Student: Which surface does this 77-residue minibinder cover on its target, the FAD assembly factor SdhE from Alphaproteobacteria?

The target sequence is: MDTSAERQASGTPAHDLDTRRRRAAYRAHYRGTKEMDFLLGRYAAAHIATFDEAALTRFEQFLSVPDPDLQRWFLAPEMMAGTDFADLVADVRRFHGMDA

The starting binder is: MDLLAELEKLSRRFAREREVDVASGREIFRLFRSFVSRVRSGRLNESPAEVRRARRYIRATGRAAGFDSLARRVLAQ

A model of the two together, with the target as the first chain:
């Protein structure tokens, strides 16, 4: 039994990561608007379990971007060229078939 | 693609159904993105009256689907 990982407070790698994944999925699913719940929540539900720490950290930072900015990026991703979130925006868009 | 016809069809669907499943959510994003793309590129071939109807369909879909914030962003383009 690995109780240190379940304490969820500090640098216990694998179990802290699972707690962070669940929290990030919750944040993605309950953004406060239906469209952002759909865009981020469904994407997180499909991918969050496979995120390593770096990917999860990146996604957590993405979730902290204000929703108006995220919406603009999803609608006009050409504005993202060379930015830190361009690949993630592209992945979310691909998941939802927005380029189809 | 006849964007106006597709937006009309989408708005009619959501006049009776408010739940957004995977397929309908993808359709909303695709059509809303297509509208934004045409507006930003100046490639709307529709008449001013047709553009006004398209914008009404977008607003109606956004209200019915619960995607009001997205619809407002689209219409601000």

Tutor: It covers a mostly helical surface. The target's Phe38, Leu39, Leu75 and Met98 offer hydrophobic contacts, while its Lys34, Glu35, Gln71 and Glu78 offer polar ones. All the structures and outcomes we discuss are computed predictions, not laboratory measurements.

Student: What does the substitution G25Y do?

Tutor: Gly25, in the binder's second helix, only grazes target Phe38. With tyrosine there, predicted affinity increases greatly. The ring lies against target Lys34 and Phe38, and the residue hydrogen-bonds to Lys34, so it probably fills space that glycine leaves empty. This candidate becomes the best design so far.

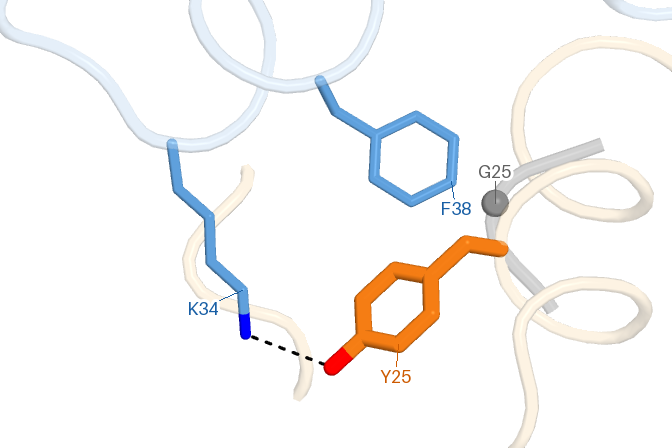
G25Y is shown beside target Lys34 and Phe38, with the old residue in gray, the new side chain in orange and target residues in blue. Only one of the repeated predictions is pictured each time, with dashes for its possible hydrogen bonds; the discussion ignores those that don't recur across predictions.

Student: What about adding R33S and A65D?

Tutor: Binder Arg33, in helix 2, touches target Leu75 and Pro77, hydrogen-bonds to the Leu75 backbone and forms a salt bridge with Glu78, though it sits near the positive Arg93. Binder Ala65, in helix 3, makes a backbone hydrogen bond to target Lys34. The candidate is a far poorer predicted binder and is set aside. It has no reliable placement on the target, and neither substitution can be singled out.

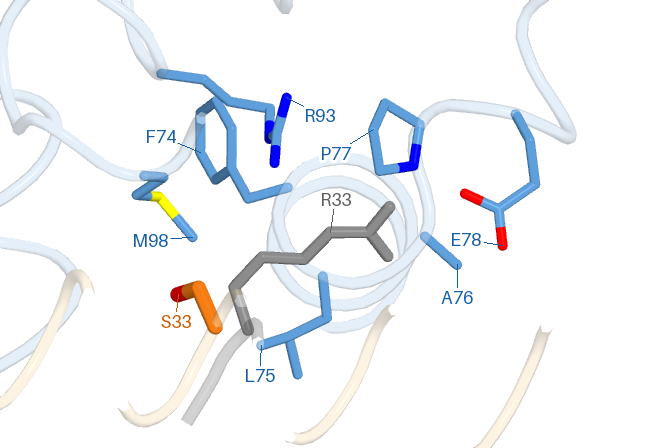
R33S is overlaid on the earlier design's pose, near target Leu75, Glu78 and Arg93.

Student: And R33M together with S69T?

Tutor: Besides that same arginine, this changes Ser69 in the binder's fourth helix, which hydrogen-bonds to target Gln71 and, through its backbone, to Glu35. The predicted effect is strongly negative, so both original residues stay. The modelled complex is too uncertain to show why.

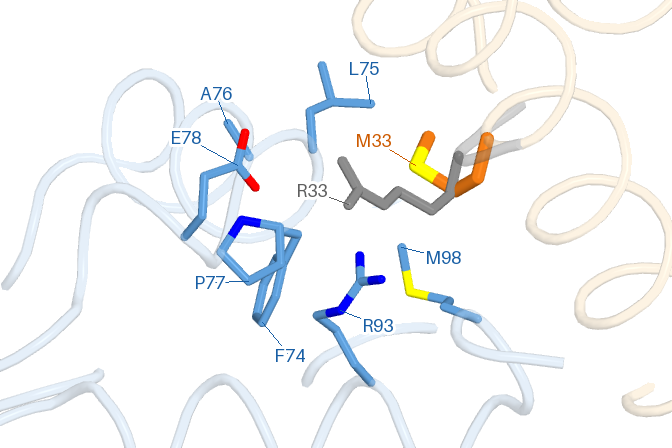
R33M is shown with target Leu75, Pro77, Glu78 and Arg93.

Student: How does V36I fare?

Tutor: Val36, in binder helix 2, rests against target Leu75. The candidate is predicted to bind much more weakly. Isoleucine keeps no consistent contact with the target, and losses appear elsewhere: binder Arg26 loses its hydrogen bond to the target Phe95 backbone, and binder Arg33 and Arg40 leave target Pro77 and Ala76, respectively. One extra carbon may be enough to shift how the helix sits.

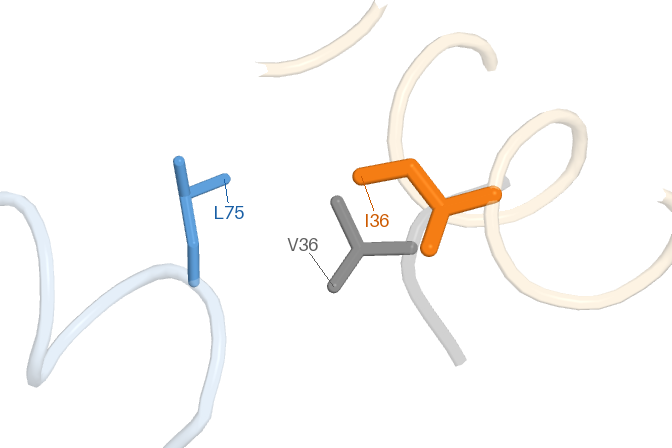
V36I is shown next to target Leu75.

Student: What happens with V74W?

Tutor: Val74, in binder helix 4, also touches target Leu75. Predicted affinity decreases sharply. No dependable binding arrangement emerges, so it is only an inference that tryptophan is too bulky for this spot.

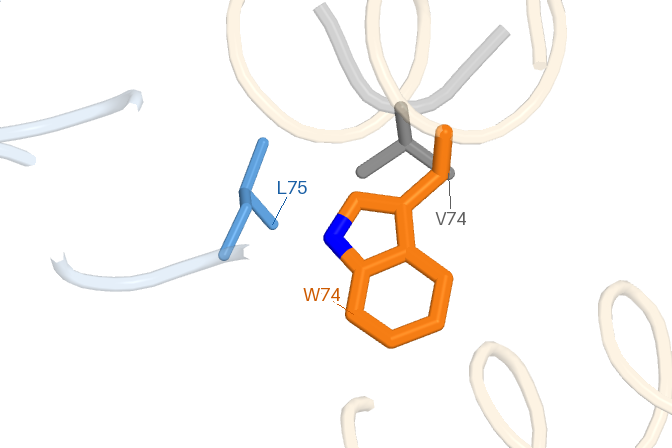
V74W appears alongside target Leu75.

Student: And F67N?

Tutor: Phe67 sits in the binder loop before helix 4, against target Lys34, Glu35 and Phe38. This candidate is expected to be a much weaker binder. Its contacts cannot be assigned with confidence, but a small polar amide is unlikely to replace a ring that covers both an aromatic neighbour and the carbon stems of charged side chains.

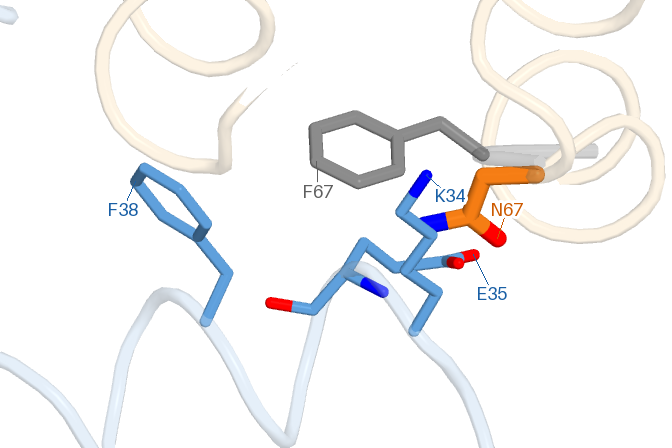
F67N is laid onto the earlier design's pose, beside target Lys34, Glu35 and Phe38.

Student: What does F29V do?

Tutor: Phe29, in binder helix 2, meets the hydrophobic patch of target Phe38, Leu39 and Met98. The predicted effect is large and negative, so phenylalanine stays. The candidate's position on the target is unresolved; valine may be too short to span the patch.

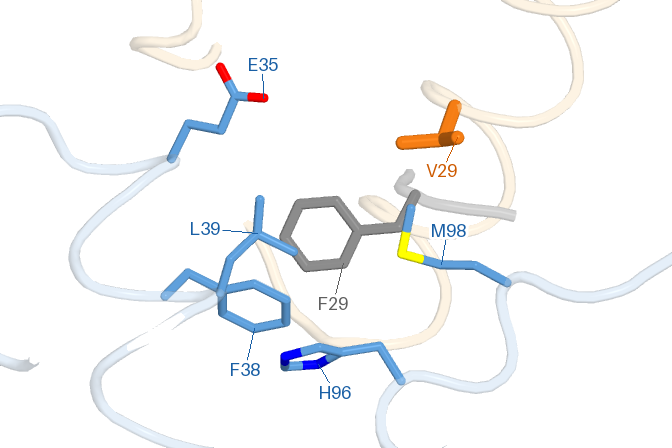
F29V is shown among target Phe38, Leu39, His96 and Met98.

Student: How about R26H?

Tutor: Arg26, in the same binder helix, lies against target His96 and hydrogen-bonds to the backbone of Phe95. The candidate is a poorer predicted binder. Histidine touches target Phe38 and His96 and hydrogen-bonds to His96, but the bond to Phe95 is gone. Arginine's longer reach to that backbone seems to be worth more than the replacement contacts.

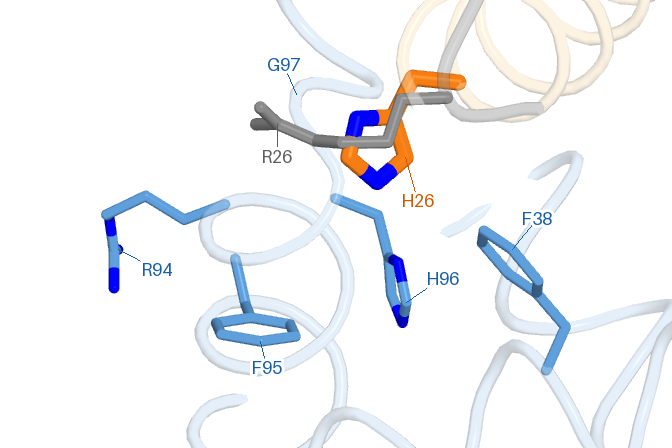
R26H is shown with target Phe38, Phe95 and His96.

Student: What comes of pairing V22Q with A65H?

Tutor: Val22, early in binder helix 2, leans on target Arg42, and binder Ala65 has its backbone bond to target Lys34. Predicted affinity decreases greatly, and the pair is dropped. Without a trustworthy structure or either substitution alone, the cause stays open.

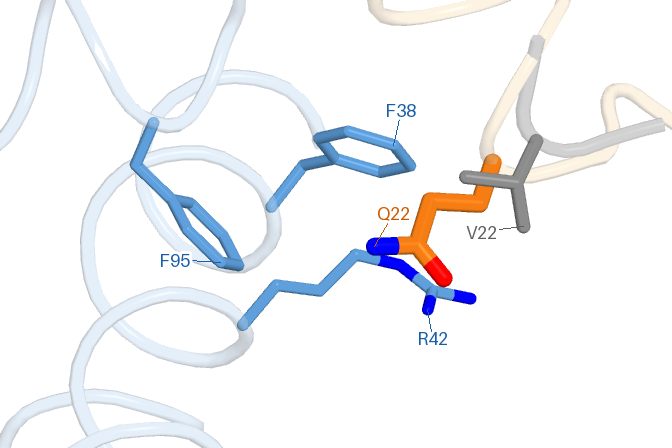
V22Q is superimposed on the earlier design's pose, near target Phe38, Arg42 and Phe95.

Student: And R30L with R73D?

Tutor: Arg30, in binder helix 2, touches target Ala100. Arg73, in binder helix 4, lies along target Pro68, Gln71 and Leu75 and hydrogen-bonds to Gln71, close to the like-charged Arg72. The candidate is predicted to bind far more weakly. Leu30 just brushes target Gly97, while Asp73 keeps a bond to Gln71 but loses the packing. Binder Tyr25 trades target Lys34 for Glu35 and Leu39, and binder Arg26 gains contact with Gly97 but loses its bond to Phe95. This suggests a wider rearrangement, which either substitution could cause.

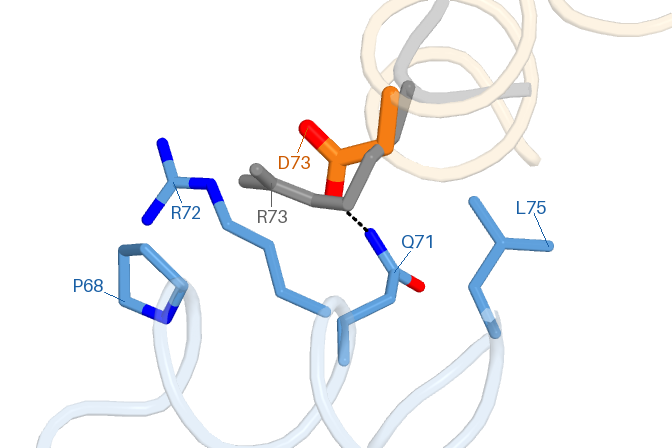
R73D is shown with target Pro68, Gln71, Arg72 and Leu75.

Student: What about R73K alone?

Tutor: It replaces that same binder arginine, with its packing and its bond to target Gln71. The predicted effect is negative. Lysine touches target Pro68, Gln71, Arg72 and Leu75 but makes no hydrogen bond. It may keep the cost of a positive charge beside Arg72 without the compensating bond. The best design so far still carries only G25Y.

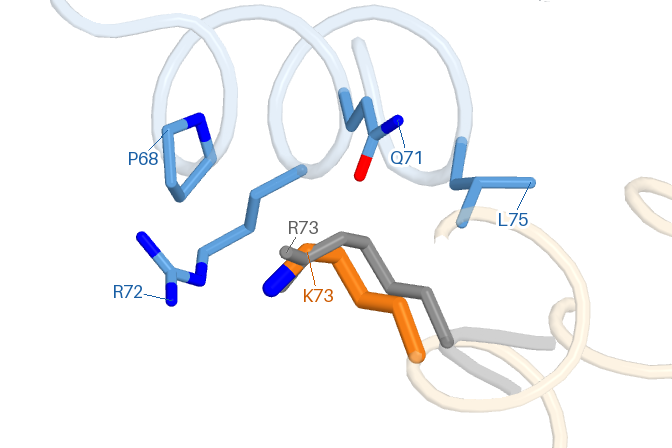
R73K appears beside target Pro68, Gln71, Arg72 and Leu75.

Student: How does R33A fare?

Tutor: This removes the binder arginine that contacts target Leu75 and Pro77 and pairs with Glu78 near Arg93. The candidate is expected to be a much stronger binder and becomes the best design so far. Alanine touches target Met98. Relief from repulsion by Arg93, or a closer fit with a small side chain, may outweigh the lost salt bridge. The serine and methionine candidates each carry a second substitution, so they do not show that this position needs arginine.

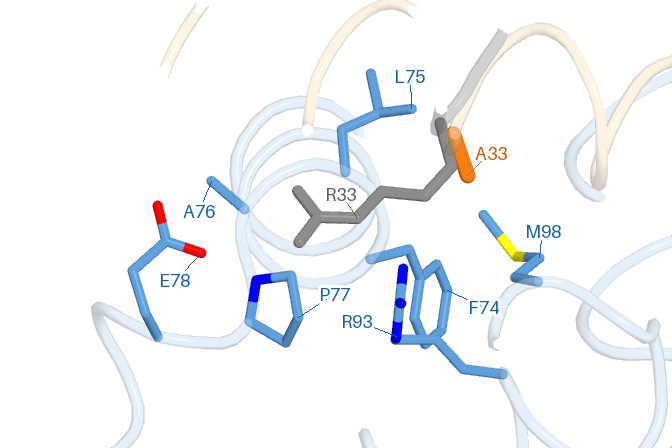
R33A is shown with target Leu75, Glu78, Arg93 and Met98.

Student: On that design, what do F29L and V74A do?

Tutor: Binder Phe29 here contacts target Phe38, Leu39, His96 and Met98, and binder Val74 contacts target Leu75. Predicted affinity increases, and both substitutions join the best design so far. Leu29 keeps the same partners, while Ala74 only skims Leu75. Binder Val22 and Arg26 now reach target Phe38, and binder Leu70 reaches target Gln71. Smaller side chains may let the helices settle closer, but the credit belongs to the pair.

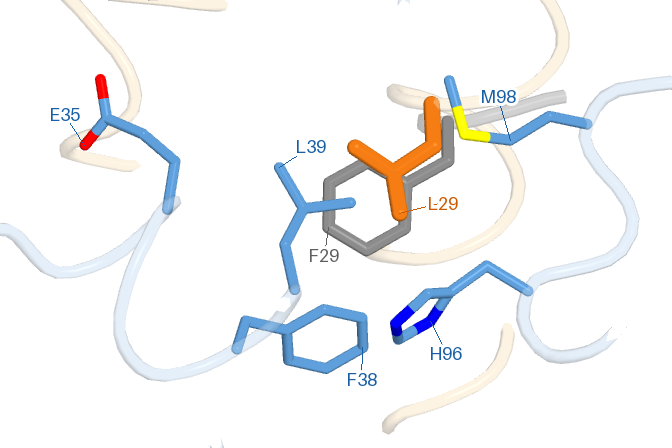
F29L is shown among target Phe38, Leu39, His96 and Met98.

Student: What about L29Y?

Tutor: Binder Leu29 occupies that patch of target Phe38, Leu39, His96 and Met98. With tyrosine, the candidate is a far poorer predicted binder. It hydrogen-bonds to the target Glu35 backbone and keeps Leu39 and Met98, but loses Phe38 and His96. Accommodating the longer, polar-tipped ring probably costs more packing than the bond repays.

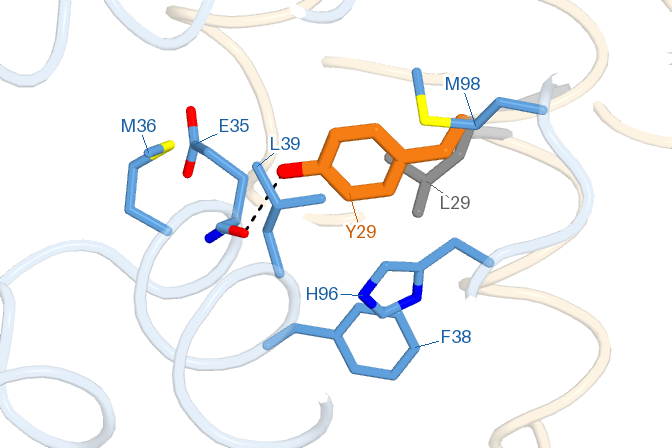
L29Y is shown with target Glu35, Phe38, Leu39 and Met98.

Student: And L29I combined with F67H?

Tutor: Both original binder residues touch target Phe38, Leu29 from the hydrophobic patch and Phe67 from beside Lys34 and Glu35. Predicted affinity decreases steeply, and neither substitution is kept. The binding geometry is too doubtful to offer an explanation.

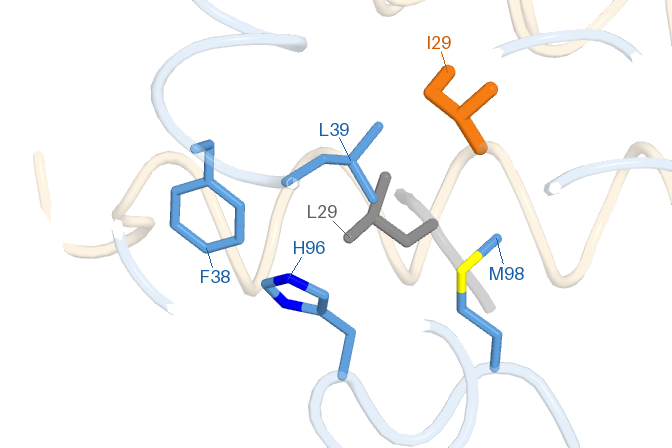
L29I is overlaid on the earlier design's pose, with target Phe38, Leu39, His96 and Met98.

Student: What does L29I do by itself?

Tutor: Now only the leucine on that patch changes. The candidate is predicted to bind more weakly, so leucine stays. Isoleucine retains target Phe38, Leu39 and Met98 but loses His96. Branching near the backbone may fit poorly here, as the valine result also suggests. The loss is smaller than with the pair, which implies that F67H does harm of its own.

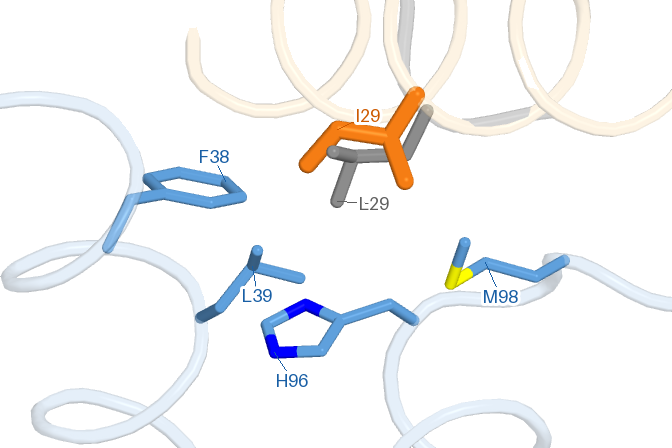
L29I appears among target Phe38, Leu39, His96 and Met98.

Student: How about R73M?

Tutor: Binder Arg73 now lies against target Pro68, Gln71, Arg72 and Leu75, still hydrogen-bonding to Gln71. Predicted affinity is essentially unchanged, and arginine is retained. Methionine keeps the packing while giving up both the hydrogen bond and the repulsion from Arg72, and those two changes may roughly cancel.

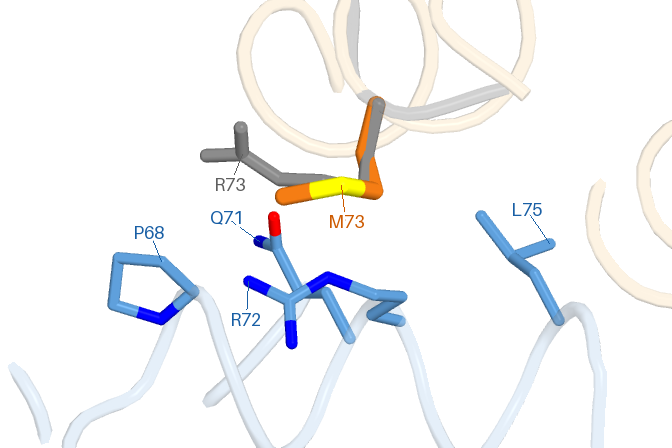
R73M is shown with target Pro68, Gln71, Arg72 and Leu75.

Student: Which design is best overall?

Tutor: The one carrying G25Y, F29L, R33A and V74A. It is predicted to bind much more tightly than the start, and its interface is modelled with confidence.

Its sequence is: MDLLAELEKLSRRFAREREVDVASYREILRLFASFVSRVRSGRLNESPAEVRRARRYIRATGRAAGFDSLARRALAQ

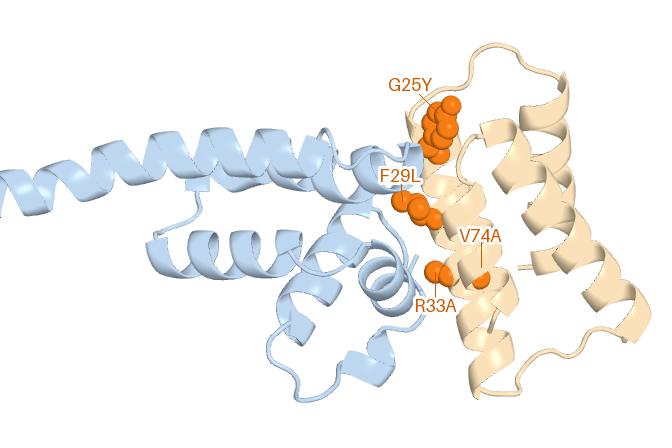
The whole final complex is shown with the target in pale blue, the binder in pale orange and the side chains that differ from the start as orange spheres.

Student: So what does this target want from a binder?

Tutor: The predictions favor surrounding target Phe38 with a tyrosine at binder position 25, which also bonds to Lys34, a leucine at 29 and a phenylalanine at 67. Along binder helix 2, they favor arginine at 26 to reach the target Phe95 backbone, alanine at 33 against Met98 and valine at 36 against Leu75. Binder position 73 suits a long side chain that packs well, either arginine or methionine, and 74 suits a small one. Binder Arg40, Ala65, Ser69 and Leu70 supply polar links to target Glu78, Lys34, Glu35 and Gln71, though none is varied alone.

The predictions disfavor extra bulk at binder positions 36 and 74, valine, isoleucine or tyrosine at 29, polar replacements at 67, histidine at 26 and lysine at 73. On this surface, a close fit appears to matter more than any added hydrogen bond or salt bridge.